# Designing an antibody Fv against a SpoIIAA-like protein

The site on this SpoIIAA-like protein from Boseongicola poses a problem of mixed chemistry. A helical stretch interleaves exposed hydrophobic side chains with acids and bases, and the strand and loop beside it add more of both. An antibody has to cover the greasy parts without stranding the charges among them.

The target sequence is: MFTLDCDAGGFVRLNIGGKIDEAEMKAGLEEFLKIVQAADKTDFLYTIKDFEFPALQAIAVEFGYLPRLFASLPKIGKVAVVADQVWLRKAADIEGMLIPGLTIETFPPDAEDDAKAWLTGTA

The starting Fv is: VH: QVQLQESGPGLVKPSQTLSLTCTVSGYSYTSGAYYNWIRQHPGKGLEWIGYIELEYGDNYNPSLKSRVTISRDTSKNQFSLKLSSVTAADTAVYYCAREYKSDNYWGQGTLVTVSS VL: DVVMTQSPLSLPVTLGQPASISCRSSQSPNGLLFSLLLEWFQQRPGQSPRLLIYGGSGRASGVPDRFSGSGSGTDFTLKISRVEAEDVGVYYCYQSTKSSLTFGQGTKLEIK

Predicted starting complex, target first:
């Protein structure tokens, strides 16, 4: 699953779960890029549950989008990651530390309200 | 500066439970930090035992999982290791470590000997 | 379980010369887009381990720039551009993928 919803709080909810196939990867990345291009800066809430590594075909799709994803970095604001798997939270923290201009905070699955508070500046 | 200190008995008899406590000082409690136990057998390399993240997530080395419990006391800024049914093979230096993003701080280690 | 295999296990180096330590994983320690769940630790004689490299290539705070990490897939390398006397010790690679967290066997670096 790879879907996006606009939240009334002014951020985009990005729902990730299970094993993302090739079609889901393409559709999700196209919608992500459309949303990011429509605004000067977009904050995201990633909700990740039961994630499984995608098949090679879906990973190949993602690699094809890398130049456009990198070009979009200046338009990405805060990224809150709510994930049930610890290795995903570690990976997200590492990406935030290694990629200049990217602001990531990670949260366990029962702390989604804390994630939303951080995104809206009410934390 | 963050400092970690292991405490507990240096000698434990076979079949008993090894119990260690790590006291964390120098920083306030931080959401998203991982509180680890690692051991090092005499003359050997490092072996990860497990970690706890707050009270929400724990993960244990599969080879030890049936015997290990890691817990945290947030009011005392402490976390603890319990390893049950110990044998001489559990003799090692035990380290506690706190990892938060790129911050990674270790205690000085404490030798625990399992002997009759 | 992910097995981490280091080579060499013993590394004598002349002071001031470069050193290179290899680590091979039985499964790729990929995290997300760019992240690697791969760290390098240093343990000086009689001391606790300390983090040198996080995410495969990020240098931890207070680590001199003569230390660098690189690699991809299943092959990773720690390099020391100019070995100093204080670099004596054992170096471990470490991975923390979802199924297991494991150290390599260690590489003992010595001045010859």
């Amino acid at each position: 699953m790879f879907t996006l919803d606009c939240d009334a709080g002014g951020f985009v909810r990005l729902n990730i779960g299970g094993k993302i196939d090739e079609a889901e990867m393409k559709a999700g990345l196209e919608e992500f890029l459309k949303i990011v291009q429509a605004a000067d800066k977009t904050d995201f809430l990633y909700t990740i549950k039961d994630f499984e590594f995608p098949a090679l075909q879906a990973i190949a799709v993602e690699f094809g989008y890398l130049p456009r994803l990198f070009a979009s970095l200046p338009k990405i604001g805060k990224v809150a990651v709510v994930a049930d798997q610890v290795w995903l939270r570690k990976a997200a923290d590492i990406e935030g530390m290694l990629i200049p201009g990217l602001t990531i905070e990670t949260f366990p699955p029962d702390a989604e309200d804390d994630a939303k508070a951080w995104l809206t500046g009410t934390a | 500066q963050v400092q970690l200190q292991e405490s507990g008995p240096g000698l434990v008899k076979p079949s008993q439970t090894l119990s260690l406590t790590c006291t964390v000082s120098g920083y306030s409690y931080t959401s998203g930090a991982y509180y680890n136990w690692i051991r090092q057998h005499p003359g050997k390399g490092l072996e990860w035992i497990g970690y706890i993240e707050l009270e929400y997530g724990d993960n244990y080395n599969p080879s030890l999982k049936s015997r290990v419990t890691i817990s945290r006391d947030t009011s005392k800024n402490q976390f603890s290791l319990k390893l049950s049914s110990v044998t001489a093979a559990d003799t090692a230096v035990y380290y506690c470590a706190r990892e938060y993003k790129s911050d990674n701080y270790w205690g000085q280690g404490t030798l625990v000997t399992v002997s009759s | 379980d992910v097995v981490m295999t280091q080579s060499p296990l013993s590394l004598p180096v002349t002071l001031g010369q470069p050193a290179s330590i290899s680590c091979r994983s039985s499964q790729s320690p990929n995290g997300l887009l760019f992240s690697l769940l791969l760290e390098w630790f240093q343990q000086r004689p009689g001391q606790s381990p300390r983090l040198l490299i996080y995410g495969g290539s990020g240098r931890a705070s207070g680590v001199p720039d003569r230390f660098s990490g690189s690699g991809s897939g299943t092959d990773f390398t720690l390099k020391i551009s100019r070995v100093e006397a204080e670099d004596v010790g054992v170096y471990y690679c470490y991975q923390s993928t979802k199924s297991s967290l494991t150290f390599g066997q260690g590489t003992k670096l010595e001045i010859k």

Residues of the binder's heavy and light chains carry the prefixes H: and L:, and target residues carry none. Numbering runs sequentially along each chain and follows no antibody scheme. Every structure and binding effect here is computed; nothing has been measured. Each step is compared with the parent sequence, meaning the best design up to that point.

## The helix face around W87 and K90

Step 1 is L:L37S, in CDR-L1, where the leucine rests against W87, K90 and A91. The mutation leaves the Fv a weaker predicted binder and is dropped. The variant cannot be docked with any confidence, so I can't describe its contacts. Presumably serine is too small and polar to cover the tryptophan ring and the hydrocarbon part of the lysine.

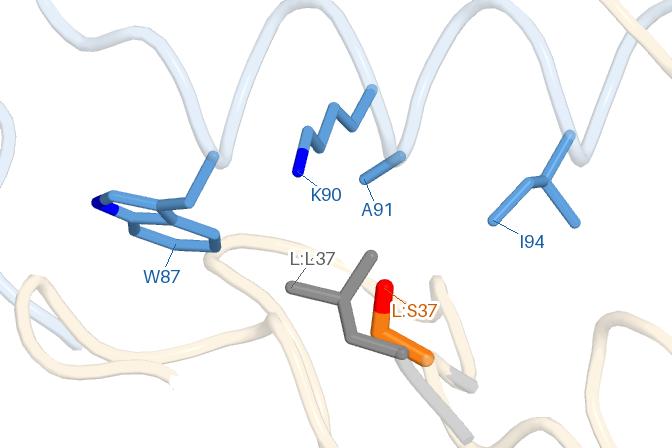
L:L37S laid onto the parent's pose beside W87, K90, A91 and I94, with the old side chain gray, the new one orange and target residues blue. The close-ups each come from a single predicted structure, whose polar contacts are dashed; the text counts only contacts that most of the models share.

Step 2 tries H:Y34F in CDR-H1, removing the hydroxyl from a ring that lies on V86 and K90. Modelled binding rises, and the mutation joins the parent sequence. Phenylalanine keeps the same partners, while L:K98 loses touch with W87. The contacts don't explain the gain, though the hydroxyl may have been partly buried without a good partner.

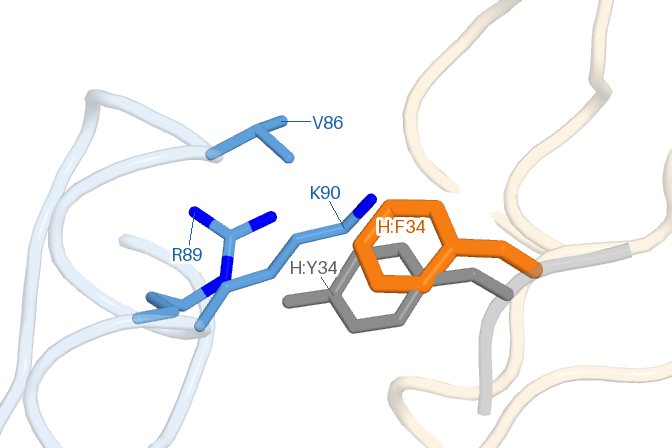
H:Y34F with V86, R89 and K90.

## The edge near P108

Step 3 is H:S31Y, also in CDR-H1, at a serine that only grazes P108. It improves predicted binding and is carried forward. The tyrosine lies against F107, P108, A111 and D114 and hydrogen bonds to D114. Across the interface, L:S35 picks up a hydrogen bond to the A91 backbone and L:Y54 reaches I94. Tyrosine probably suits this edge because it offers a ring to the nonpolar patch and a hydroxyl to the acid at its rim.

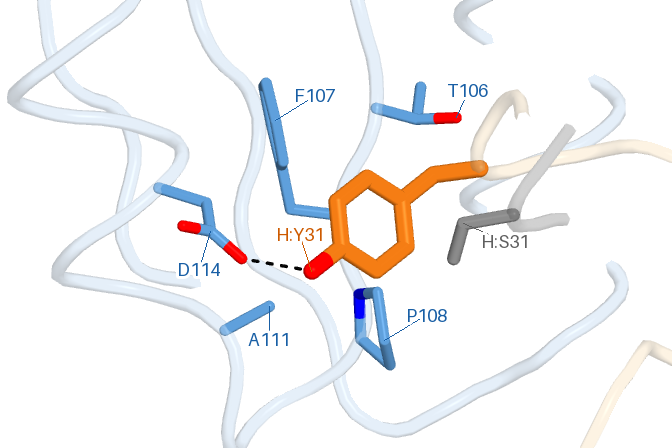
H:S31Y with T106, F107, P108, A111 and D114.

## CDR-L1 and its neighbours

Step 4, L:G31L, puts a side chain on a glycine that brushes F53, W87 and A91. My read is a probable loss in predicted affinity, so the glycine stays. The leucine finds no lasting partner and the pose shifts. H:K101 gains a salt bridge to D93, but H:Y100 loses its hydrogen bond to E105 and L:L32 comes off A91. I suspect the loop needs the compactness or backbone freedom of glycine here.

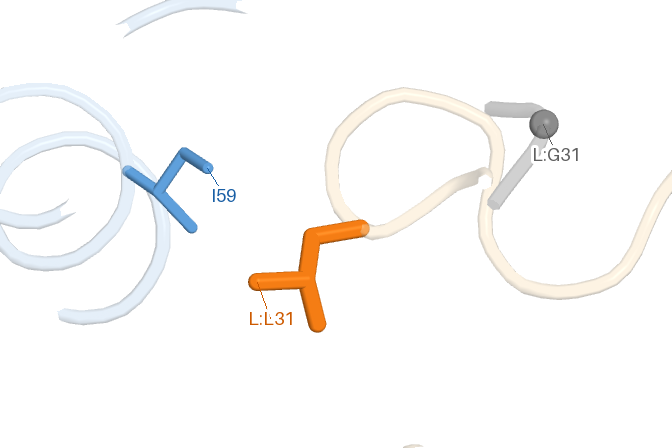
L:G31L near I59, with the old binder laid onto the new pose.

Step 5 is L:S35F. This serine sits against I94 and E95, hydrogen bonding to E95 and to the backbone of A91. The mutation yields a weaker binder by prediction and is set aside. Phenylalanine reaches E95, L98 and I99 but gives up the serine's hydrogen bonds, and the L:L33 backbone also lets go of E95. The extra hydrophobic contact apparently cannot replace a small polar residue fitted close to the helix.

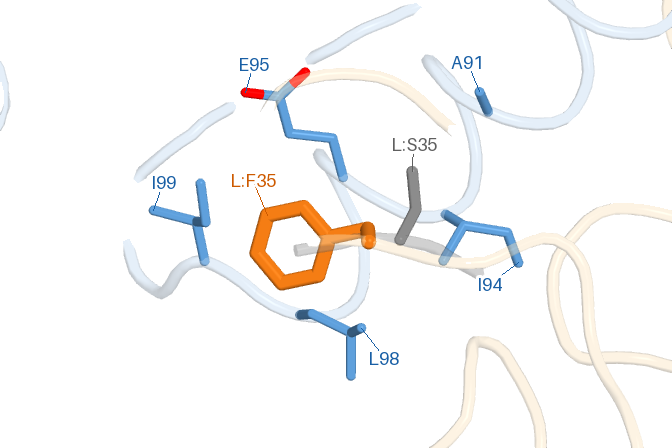
L:S35F with A91, I94, E95, L98 and I99.

Step 6 tries L:L32N, at a leucine lying over A91 and A92. Computed binding drops, and the leucine is retained. Asparagine hydrogen bonds to E95, but the backbones of L:L33 and L:F34 lose their bonds to that glutamate, and L:S35 loses its bond to A91. Alanines make a flat, nonpolar patch, and trading its cover for an amide seems to unsettle the loop.

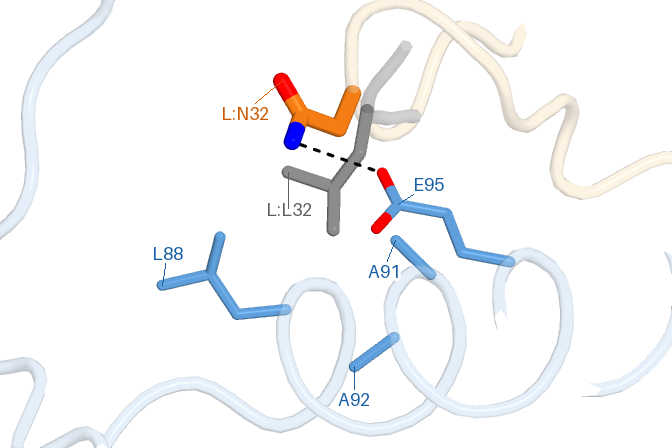
L:L32N with L88, A91, A92 and E95.

Step 7 combines H:Y31R, H:F34Y and L:G31P. In the parent sequence, H:Y31 covers the patch from F107 to D114, H:F34 lies on V86 and K90, and L:G31 makes only glancing contact. Together they impair predicted binding, and none is kept. Arginine forms a salt bridge with D114 but abandons the packing, H:Y34 keeps the same partners, and proline makes no stable contact. The pose shifts too, and H:K101 loses a hydrogen bond to the I104 backbone. Blame can't be apportioned, although H:F34Y does undo the gain of step 2.

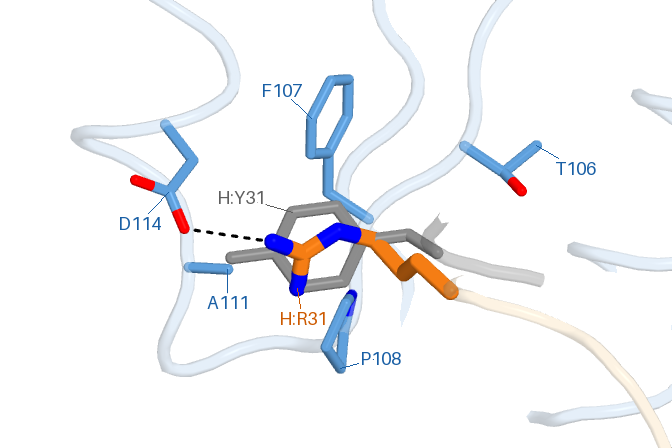
H:Y31R with T106, F107, P108, A111 and D114.

Step 8 is L:P29F, at a proline with no persistent hold on the target. I read the prediction as probably no real difference, and the parent sequence stands. Phenylalanine finds no partner either. The loop trades contacts, with L:L33 gaining F53 and W87 while L:L32 leaves A91 and A92, and these changes may simply cancel.

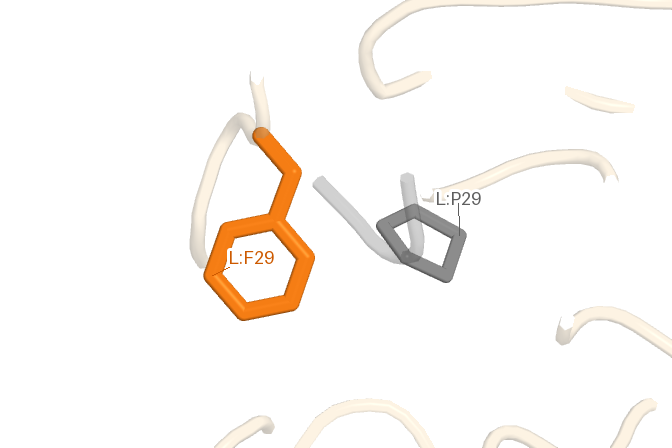
L:P29F with the old binder laid onto the new pose and no target residue close enough to draw.

## The CDR3 loops and the light-chain flank

Step 9, L:S96L, changes a CDR-L3 serine that just reaches K90. It leaves the Fv an equally good predicted binder and is not adopted. Leucine only skims K90 and I94, while L:Y54 loses I94, so there seems to be little net burial to gain.

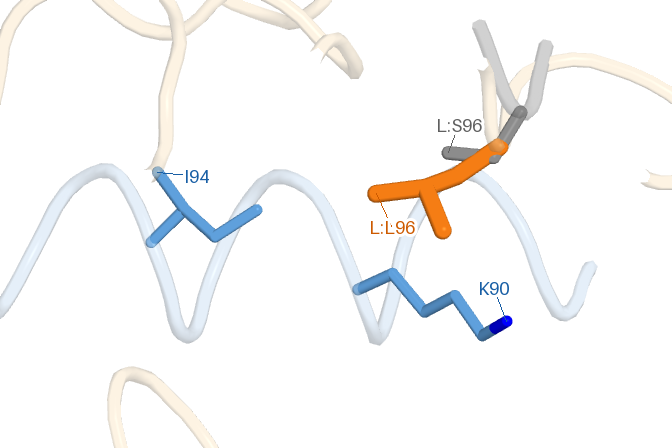
L:S96L with K90 and I94.

Step 10 tries H:Y100R, L:P29F and L:T97G together. H:Y100, in CDR-H3, hydrogen bonds to E105 on the target's strand; L:P29 has no regular partner; and L:T97 grazes W87. Binding rises in the model, and all three enter the parent sequence. Arginine makes a salt bridge with E105, L:F29 stays unengaged, and L:G97 still only grazes W87. L:N30 gains F53, while the backbone hydrogen bonds from L:L33, L:F34 and L:S35 to E95 disappear, so those look dispensable. The new charge pair is the most tempting explanation, since L:P29F alone was neutral, but nothing separates it from L:T97G.

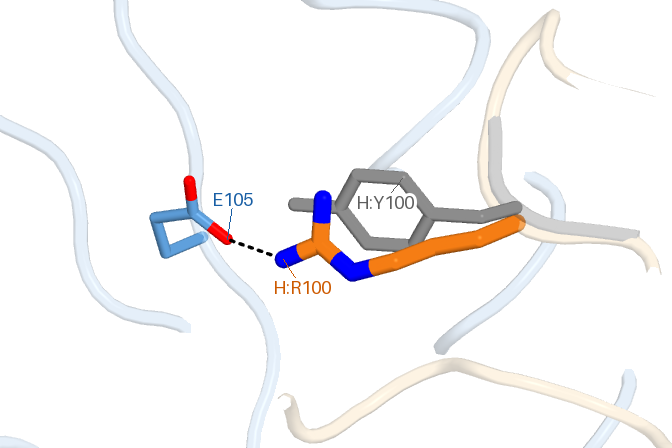
H:Y100R with E105.

Step 11 brings in L:F34L, L:Y54L and L:S96D. L:F34 lies against L66, F70 and I99, the framework residue L:Y54 covers I94, M97 and L98, and L:S96 is at the fringe of W87 and K90. The set is predicted to impair binding and is discarded. Aspartate does form a salt bridge with K90, but L:L34 moves to F53 and W87, and L:L54 keeps only a slight touch on I94. Uncovering both hydrophobic patches plausibly costs more than the charge pair returns, though the effects are not isolated.

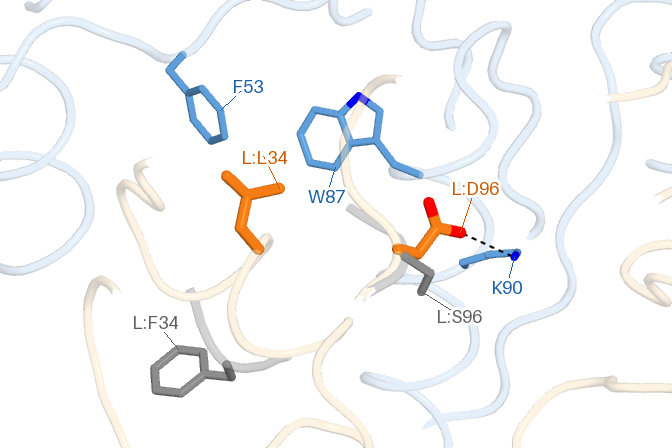
L:F34L and L:S96D with F53, W87 and K90, the old binder laid onto the new pose.

Step 12 is L:G58L in CDR-L2, where the glycine lightly meets L98. My read of the calculation is a probable loss in affinity, and the mutation is left behind. Leucine does settle on L98, but L:Y54 loses both I94 and L98. The newcomer seems to displace a neighbour that was doing the job better.

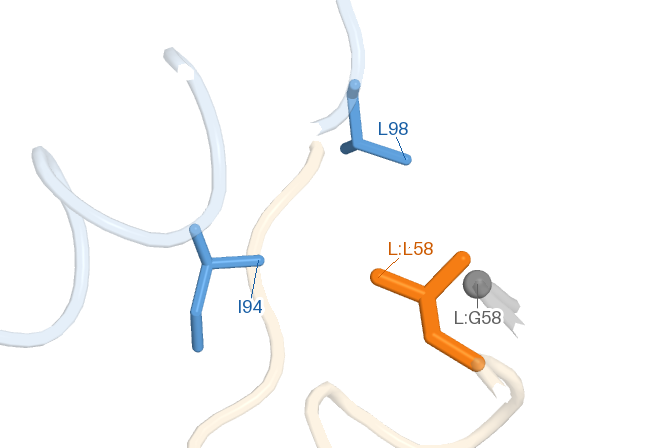
L:G58L with I94 and L98.

Step 13 combines H:Y51H, L:G31V and L:F34L. H:Y51, in CDR-H2, is marginally in contact with V86 and K90, as L:G31 is with F53 and W87, while L:F34 sits on L66, F70 and I99. The result is a weaker modelled binder, so the parent sequence is unchanged. Histidine stays as peripheral as the tyrosine, and neither L:V31 nor L:L34 holds on to the target. Both light-chain positions have been changed in earlier unfavorable variants, which makes them my suspects without singling out either.

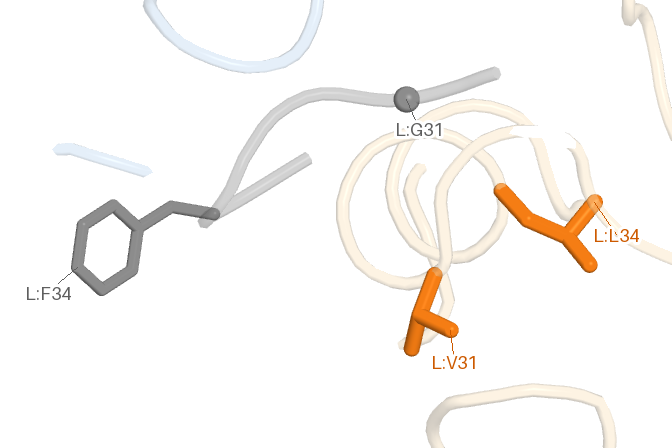
L:F34L and L:G31V with the old binder laid onto the new pose and no target residue near enough to draw.

## CDR-H3 between helix and strand

Step 14 tries H:K101F. The lysine runs along D93 and M97, hydrogen bonds to the I104 backbone and forms a salt bridge with E105. Predicted binding drops sharply, and the lysine stays. Phenylalanine preserves the packing on D93 and M97 but makes neither polar interaction, and L:N30 loses F53. The ammonium group probably matters most, as a bare ring offers nothing to a carboxylate or a backbone carbonyl.

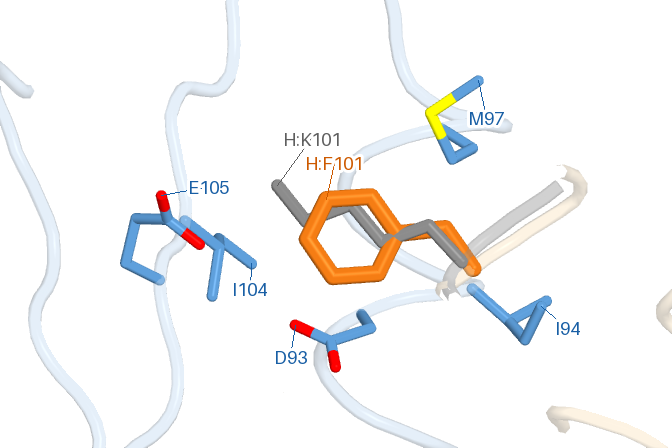
H:K101F with D93, I94, M97, I104 and E105.

Step 15, H:K101Y, replaces the same lysine, with its links to I104 and E105. This impairs computed binding, though less severely, and is not kept. Tyrosine lies on D93 and M97 and hydrogen bonds to E105. Its hydroxyl seems to recover part of the lysine's role, but without the charge or the bond to I104.

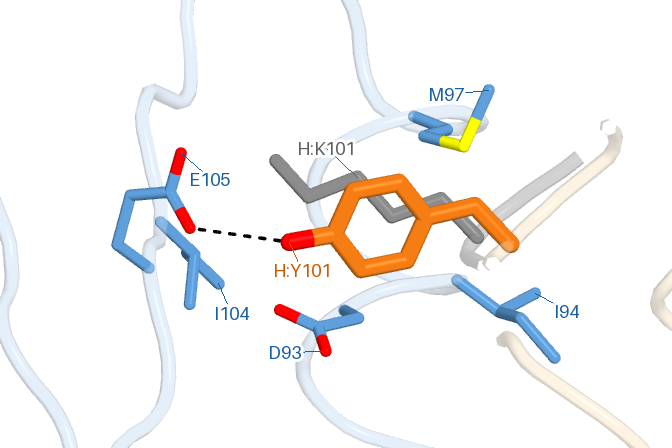
H:K101Y with D93, I94, M97, I104 and E105.

Step 16 is H:E99D, shortening an acid that forms a salt bridge with K90. My read is probably no real change in predicted affinity, and the glutamate remains. Aspartate makes no consistent contact with the target, which suggests that this salt bridge contributes little on balance.

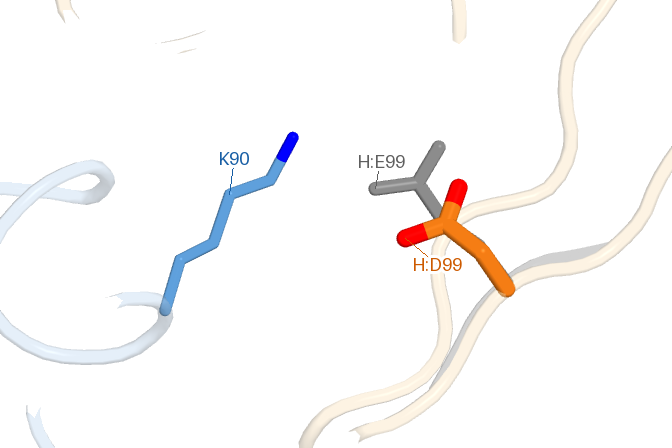
H:E99D with K90.

## What the target wants

The best design is the one from step 10, carrying H:S31Y, H:Y34F, H:Y100R, L:P29F and L:T97G. It is predicted to bind far better than the starting Fv, with a confidently modelled interface.

Its sequence is: VH: QVQLQESGPGLVKPSQTLSLTCTVSGYSYTYGAFYNWIRQHPGKGLEWIGYIELEYGDNYNPSLKSRVTISRDTSKNQFSLKLSSVTAADTAVYYCARERKSDNYWGQGTLVTVSS VL: DVVMTQSPLSLPVTLGQPASISCRSSQSFNGLLFSLLLEWFQQRPGQSPRLLIYGGSGRASGVPDRFSGSGSGTDFTLKISRVEAEDVGVYYCYQSGKSSLTFGQGTKLEIK

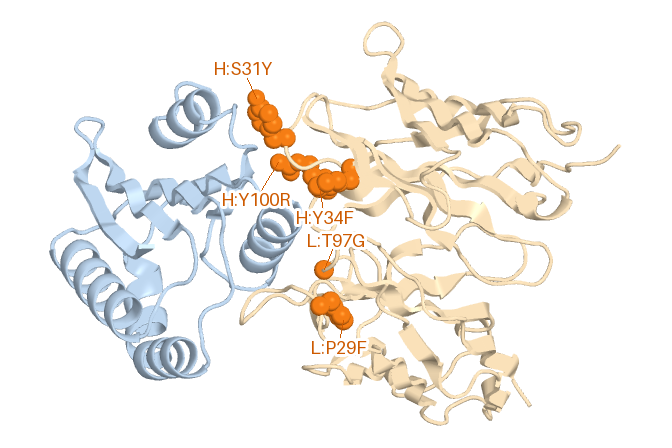
The final complex, with the target pale blue, the binder pale orange and side chains that differ from the start as orange spheres.

The predictions favor positive charge facing E105, above all lysine at H:101, which also reaches the I104 backbone. Arginine at H:100 fits this picture, although it was never tested alone. They favor tyrosine at H:31 for the patch around P108 and D114, and phenylalanine at H:34 over V86 and K90. H:E53 pairs with R89 but was never varied, and the pairing of H:E99 with K90 appears optional.

On the light chain, they favor leucines at L:32 and L:37 over the W87 and A91 face, with a small hydrogen-bonding serine at L:35. On the less direct evidence of combined mutations, they also favor aromatic rings at L:34, against L66, F70 and I99, and at L:54, against I94, M97 and L98.

The changes to avoid, by these predictions, are bulk at the glycines L:31 and L:58, polar replacements for the leucines at L:32 and L:37, and uncharged rings at H:101. A new contact is a poor bargain here when it costs the packing or hydrogen bonds already in place.